Interviewer: The target is a SpoVG family protein from Ruminococcus: MAQNTNYKGTKNNNQKKKLPYIKVRIDKLVDIDNCNTKAFASVTVGGAVAIHGIRVMNSRKGLFVAMPASNYVDENGETKFSEIAHPISKESRDMLNSKVMEVYHQALDEQQSEKETEDMSEDESESFTQSM

The starting antibody Fv, numbered sequentially along each chain, is: VH: EVQLVQSGAEVKKPGSSVKVSCKASGGSISNHGISWVRQAPGQGLEWMGVILPIKGITNYAQKFQGRVTITADESTSTAYMELSSLRSEDTAVYYCARERDLFEIVTAIAYWGQGTLVTVSS VL: NFMLTQPHSVSESPGKTVTISCTRSSGKIYLDEVQWYQQRPGSAPTTVIYDSNNRPSGVPDRFSGSIDSSSNSASLTISGLKTEDEADYYCQSVNIVRKSFVFGGGTKLTVL

Designer: All structures and binding outcomes here are computed, not measured.

Interviewer: Judge heavy D101->E / light K28->L: does binding drop?

Designer: Yes, predicted binding drops sharply. Heavy D101 forms a salt bridge with target K23, and light K28 has a backbone hydrogen bond with target Q106. The mutant cannot be placed reliably, so the cause is unclear.

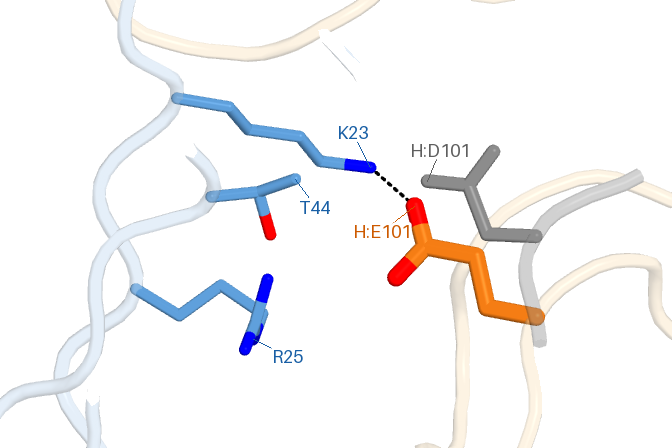
Heavy D101->E, with the old side chain gray, the new one orange, and target K23, R25 and T44 blue. Each close-up shows one of several predicted models, with close polar atoms joined by dashes; the text counts only contacts that most of the models share.

Interviewer: How does heavy T107->V / light G27->D / light K28->L / light E33->R stack up against the working design?

Designer: Far behind in predicted binding, with no dependable pose, so the starting sequence stays. Light E33 pairs with target K23, and arginine could turn that attraction into repulsion.

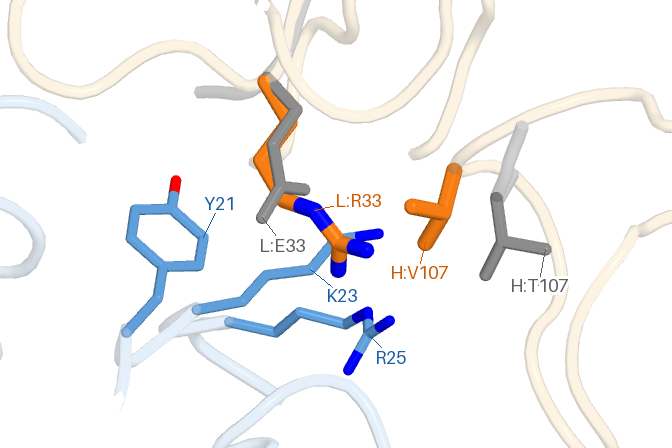
Light E33->R and heavy T107->V, overlaid on the earlier pose beside target Y21, K23 and R25.

Interviewer: What's the likely effect of light L31->D / light K99->N?

Designer: Likely a loss in binding, and the modelled placement is uncertain. Light L31 rests against target helix residues K99, E102, V103 and Q106, while light K99 hydrogen-bonds to target D27's backbone. Aspartate probably fits poorly beside the acidic E102.

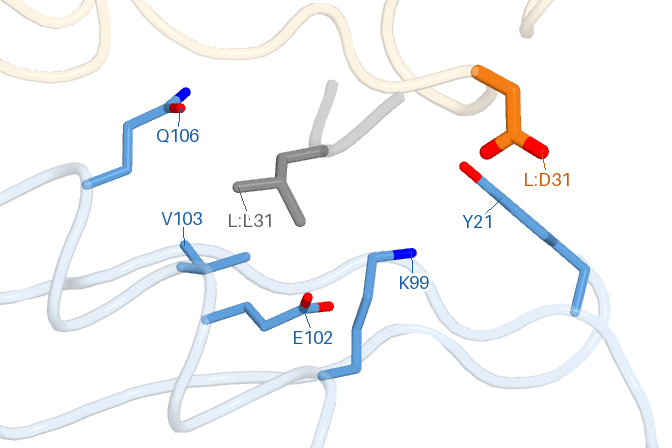
Light L31->D, overlaid on the earlier pose beside target E102, V103 and Q106.

Interviewer: Judge heavy V106->L / light E33->Y: does binding drop?

Designer: No, predicted binding climbs, and this becomes the working design. Heavy L106 gains a backbone hydrogen bond with target R25, where valine had no consistent contact. Light Y33 gives up the salt bridge but still lies against target Y21 and K23. The pose shifts, bringing light D32 against target K23 and light V94 against target R25. Either mutation could be responsible.

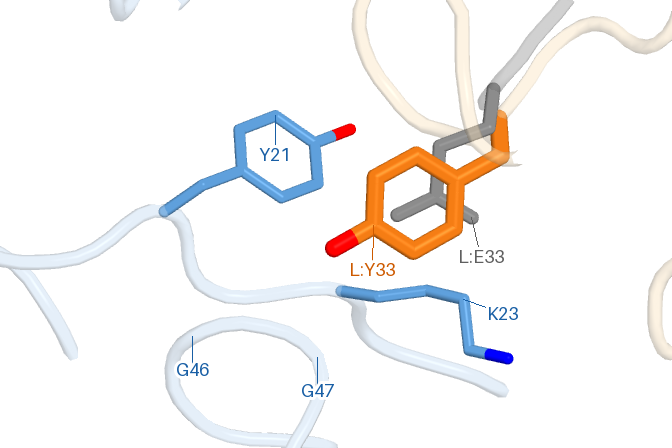
Light E33->Y beside target Y21 and K23.

Interviewer: How does light Y33->F / light I96->V / light V97->K / light R98->E compare with the working design?

Designer: Far behind in the prediction, without a trustworthy pose. Light I96 contacts target I26, light V97 meets target A107, E110 and Q111, and light R98 pairs with target E114. Reversing that arginine's charge may cause repulsion.

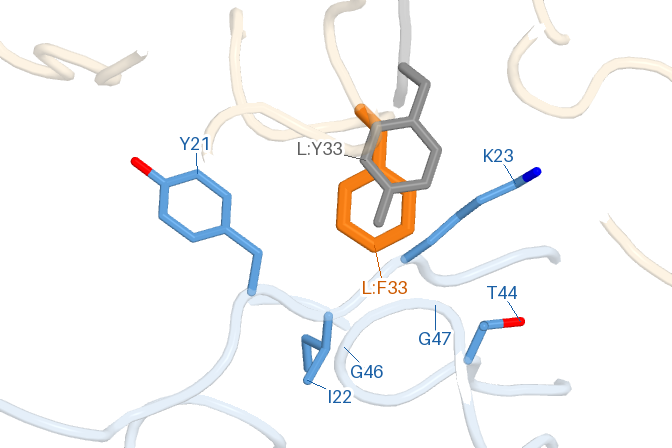
Light Y33->F beside target Y21 and K23.

Interviewer: What's the likely effect of heavy K55->R / light Y30->H / light L31->I / light N53->L?

Designer: A predicted loss. In a shifted pose, light H30 keeps the hydrogen bond to target E102 but loses the backbone bond with target Y21, and light I31 loses target K99. Those losses may matter most, since the other two positions make little or no contact.

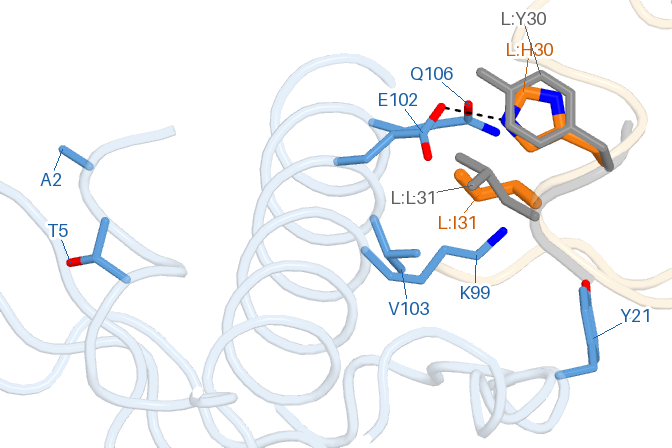
Light L31->I and Y30->H beside target Y21, K99 and E102.

Interviewer: Judge light Y33->F / light S52->R / light V94->S / light R98->W: does binding drop?

Designer: Yes, steeply, by prediction. Light R52 brings positive charge near target K99, light S94 loses contact with target R25, and light W98 trades the salt bridge to target E114 for a hydrogen bond. Each could hurt, while light F33 preserves tyrosine's contacts.

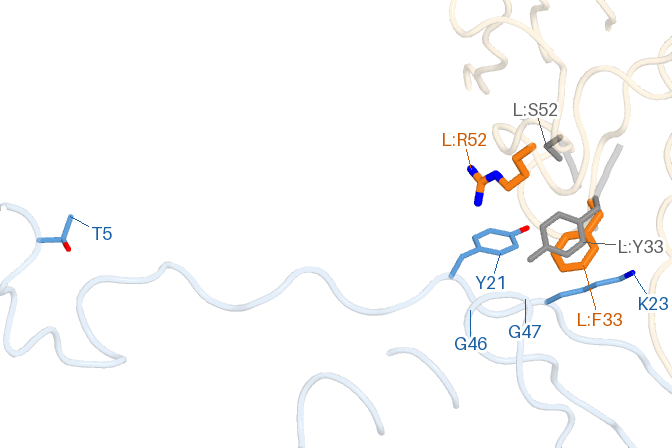
Light Y33->F and S52->R beside target Y21 and K23.

Interviewer: How does heavy L106->G / light Y30->F / light Y33->H / light K99->D stack up?

Designer: Behind the working design in predicted binding. The antibody shifts and light D99 pairs with target R25, but hydrogen bonds to target D27, H52 and E102 disappear, as does light R24's salt bridge to target E110. The new contacts apparently fail to compensate.

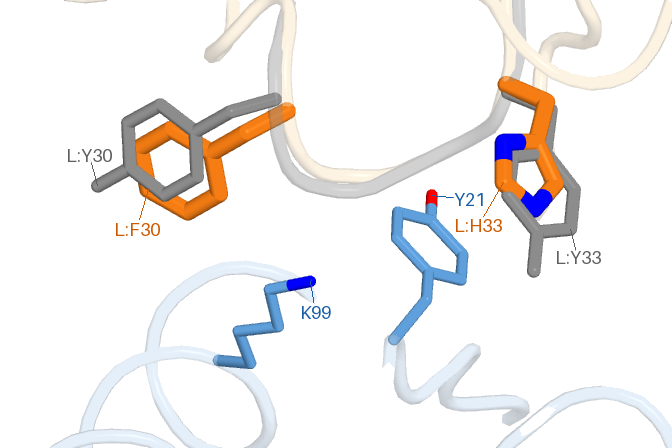
Light Y30->F and Y33->H beside target Y21 and K99, with the old binder overlaid on the new pose.

Interviewer: What's the likely effect of heavy K55->R / heavy L106->V / light K28->G / light N53->R?

Designer: A large predicted loss. Heavy L106 and light K28 have backbone hydrogen bonds with target R25 and Q106, respectively. Replacing them might alter loop shape, but the mutant's placement is too uncertain to tell.

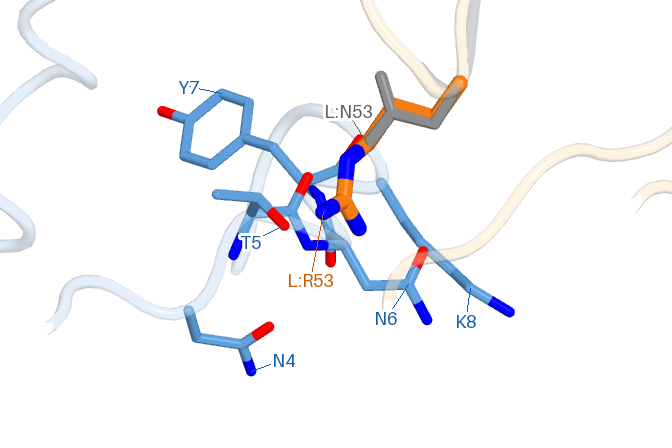
Light N53->R, overlaid on the earlier pose beside target N4 through K8.

Interviewer: Judge heavy T107->I / light L31->E / light N53->S / light I96->Y: does binding drop?

Designer: Yes, computed binding falls heavily, and no clear pose emerges. Light E31 would put an acid near target E102, and tyrosine may be too bulky where light I96 meets target I26.

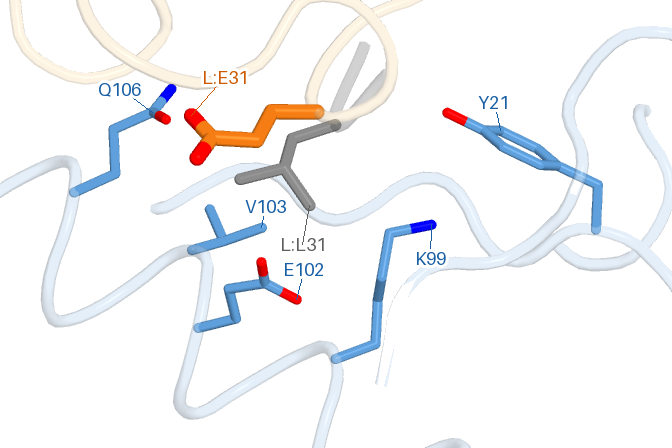
Light L31->E, overlaid on the earlier pose beside target E102, V103 and Q106.

Interviewer: How does heavy F103->D / light K28->D / light D32->F / light N53->R compare?

Designer: Far behind in the prediction, with its placement unresolved. Light D28 may sit poorly by the target's acidic helix. Light F32 cannot keep aspartate's salt bridge to target R25, though nothing here isolates that loss.

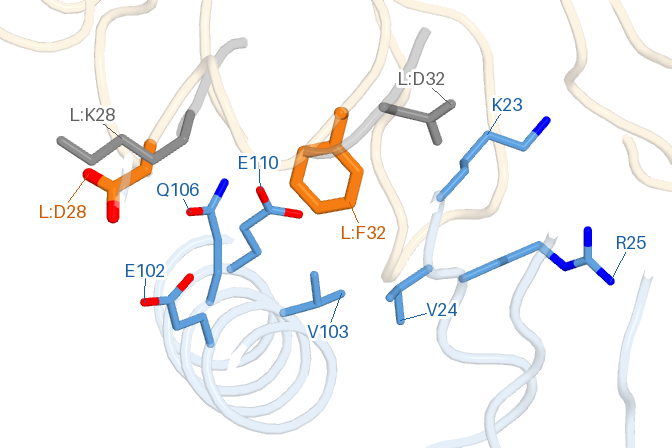
Light D32->F and K28->D beside target K23, R25, E102 and Q106.

Interviewer: What's the likely effect of light G27->A / light V94->L / light V97->G / light R98->S?

Designer: Much weaker binding is expected, and the pose is doubtful. Glycine removes the side chain lying against target A107, E110 and Q111, and serine cannot form a salt bridge with target E114. Together they probably loosen the hold on that helix.

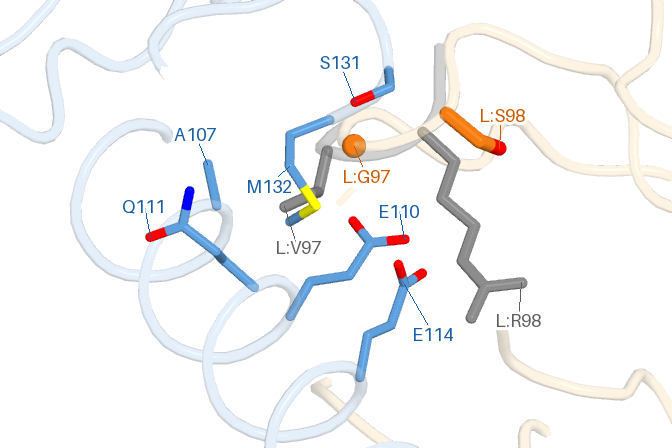
Light V97->G and R98->S beside target A107, E110, Q111 and E114.

Interviewer: Judge heavy E104->S / heavy I105->F / heavy L106->P / heavy T107->V: does binding drop?

Designer: Yes, predicted binding plunges, with no reliable arrangement. Serine may be too short for heavy E104's hydrogen bond to target H52. Proline, lacking an amide hydrogen, could disrupt heavy L106's backbone bond with target R25.

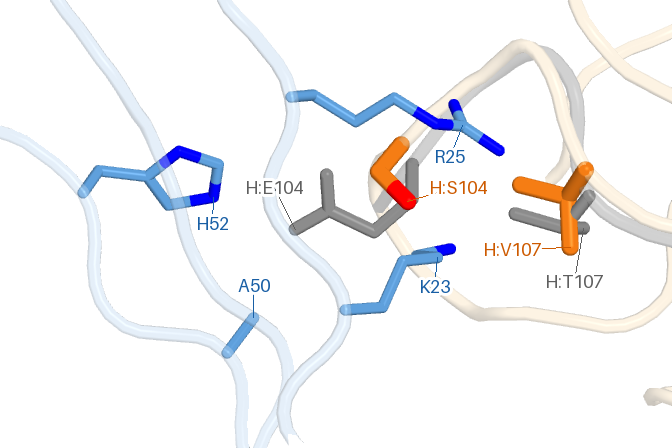
Heavy E104->S and T107->V, overlaid on the earlier pose beside target K23, R25 and H52.

Interviewer: How does heavy K55->H / heavy T107->E / light K28->H / light Y33->W stack up?

Designer: Far behind in computed binding. Tryptophan may crowd target Y21 and K23, where light Y33 sits, but without a credible pose the contacts cannot settle it.

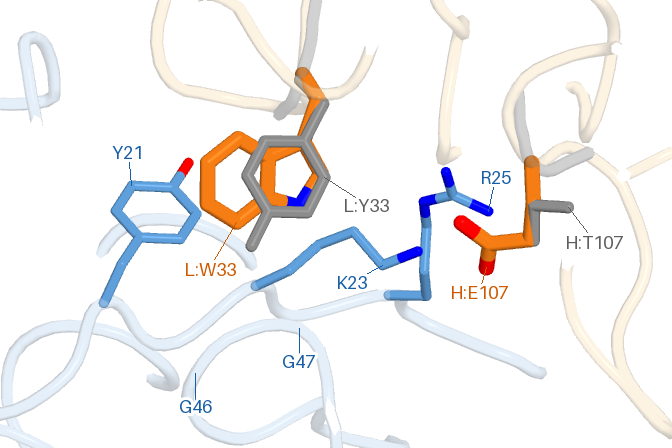
Light Y33->W and heavy T107->E, overlaid on the earlier pose beside target Y21, K23 and R25.

Interviewer: What's the likely effect of heavy I105->N / light Y30->T / light L31->D / light R98->K?

Designer: A large predicted loss, with uncertain geometry. Light Y30 and L31 both lean on target E102. Shrinking one and making the other acidic plausibly undermines that patch.

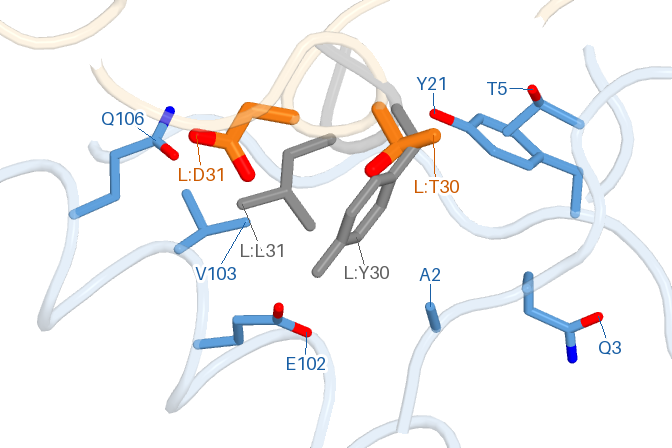
Light L31->D and Y30->T, overlaid on the earlier pose beside target Y21, E102 and V103.

Interviewer: Judge heavy I105->P / light D32->L / light Y33->E / light N95->Q: does binding drop?

Designer: No, predicted binding climbs greatly, and all four mutations enter the working design. Heavy P105 nestles against target R25, which isoleucine only grazed. Light E33, the starting residue restored, keeps contact with target Y21 and K23 while adding a hydrogen bond to Y21 and a salt bridge to target K99. Light L32 surrenders aspartate's bridge to target R25 and, like light Q95, makes only slight contact.

As the pose shifts, heavy D101 and E104 pair with target K23 and R25, though some contacts go, including heavy L106's backbone bond. Better charge matching may explain the gain, but no single mutation can claim it.

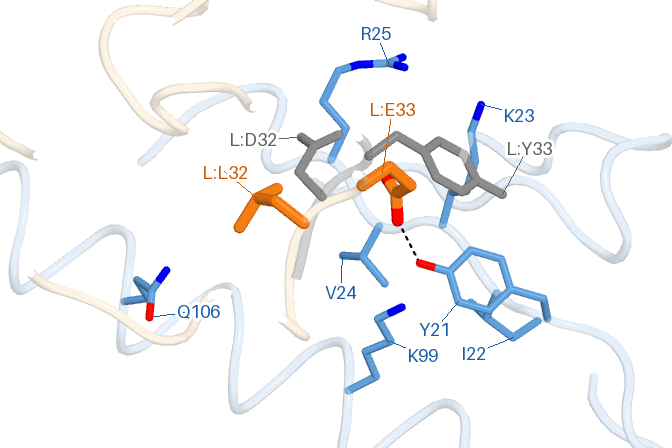
Light Y33->E and D32->L beside target Y21, K23, R25 and K99.

Interviewer: How does heavy D101->Y / light L32->Q / light Q95->L / light F101->L compare with that working design?

Designer: Far behind in predicted binding. Target K23 loses its salt bridges to both heavy D101 and light D51. That probably outweighs light L95's closer contact with target E110.

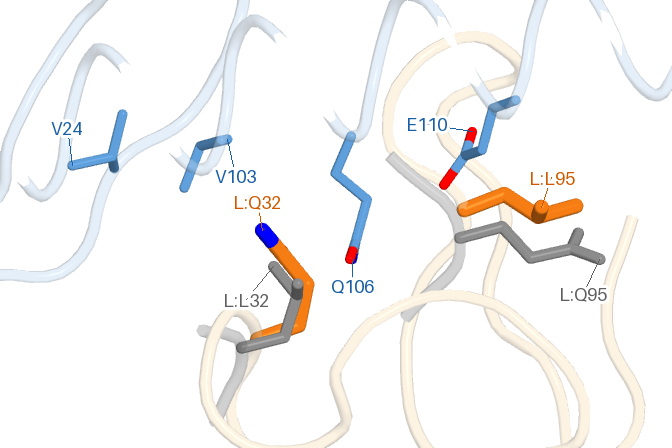
Light L32->Q and Q95->L beside target V24, V103, Q106 and E110.

Interviewer: Which design comes out best?

Designer: The one carrying heavy I105->P / heavy V106->L / light D32->L / light N95->Q, predicted to bind far better than the start, with a confidently modelled interface: VH: EVQLVQSGAEVKKPGSSVKVSCKASGGSISNHGISWVRQAPGQGLEWMGVILPIKGITNYAQKFQGRVTITADESTSTAYMELSSLRSEDTAVYYCARERDLFEPLTAIAYWGQGTLVTVSS VL: NFMLTQPHSVSESPGKTVTISCTRSSGKIYLLEVQWYQQRPGSAPTTVIYDSNNRPSGVPDRFSGSIDSSSNSASLTISGLKTEDEADYYCQSVQIVRKSFVFGGGTKLTVL

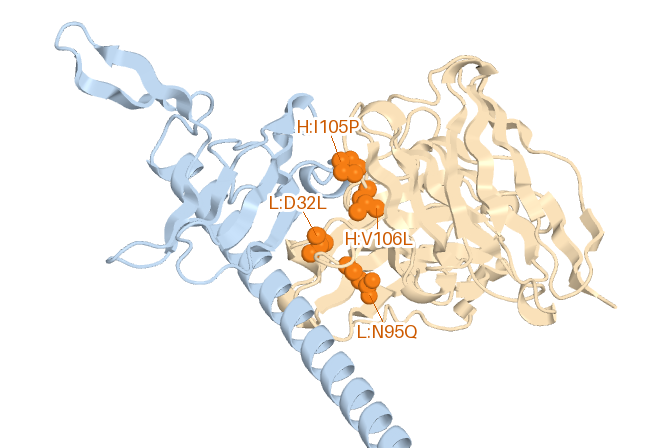
The final complex, with the target pale blue, the binder pale orange and side chains that differ from the start as orange spheres.

Interviewer: What does this target want from a binder?

Designer: The predictions favor acids facing its basic residues: heavy D101 and light D51 at target K23, heavy E104 at target R25, and light E33 at target K99. Heavy P105 adds a compact ring against target R25.

Along the target's helix, they favor nonpolar side chains at light L31, I96 and V97, flanked by light Y30 hydrogen-bonding to target E102 and light R98 pairing with target E114. Light K28 and K99 add hydrogen bonds involving backbone atoms at target Q106 and D27.

They disfavor acids at light 31, arginine at light 33 or 52, and replacing heavy D101, light K28 or light R98. Every mutant combines several changes, so these preferences remain inferences.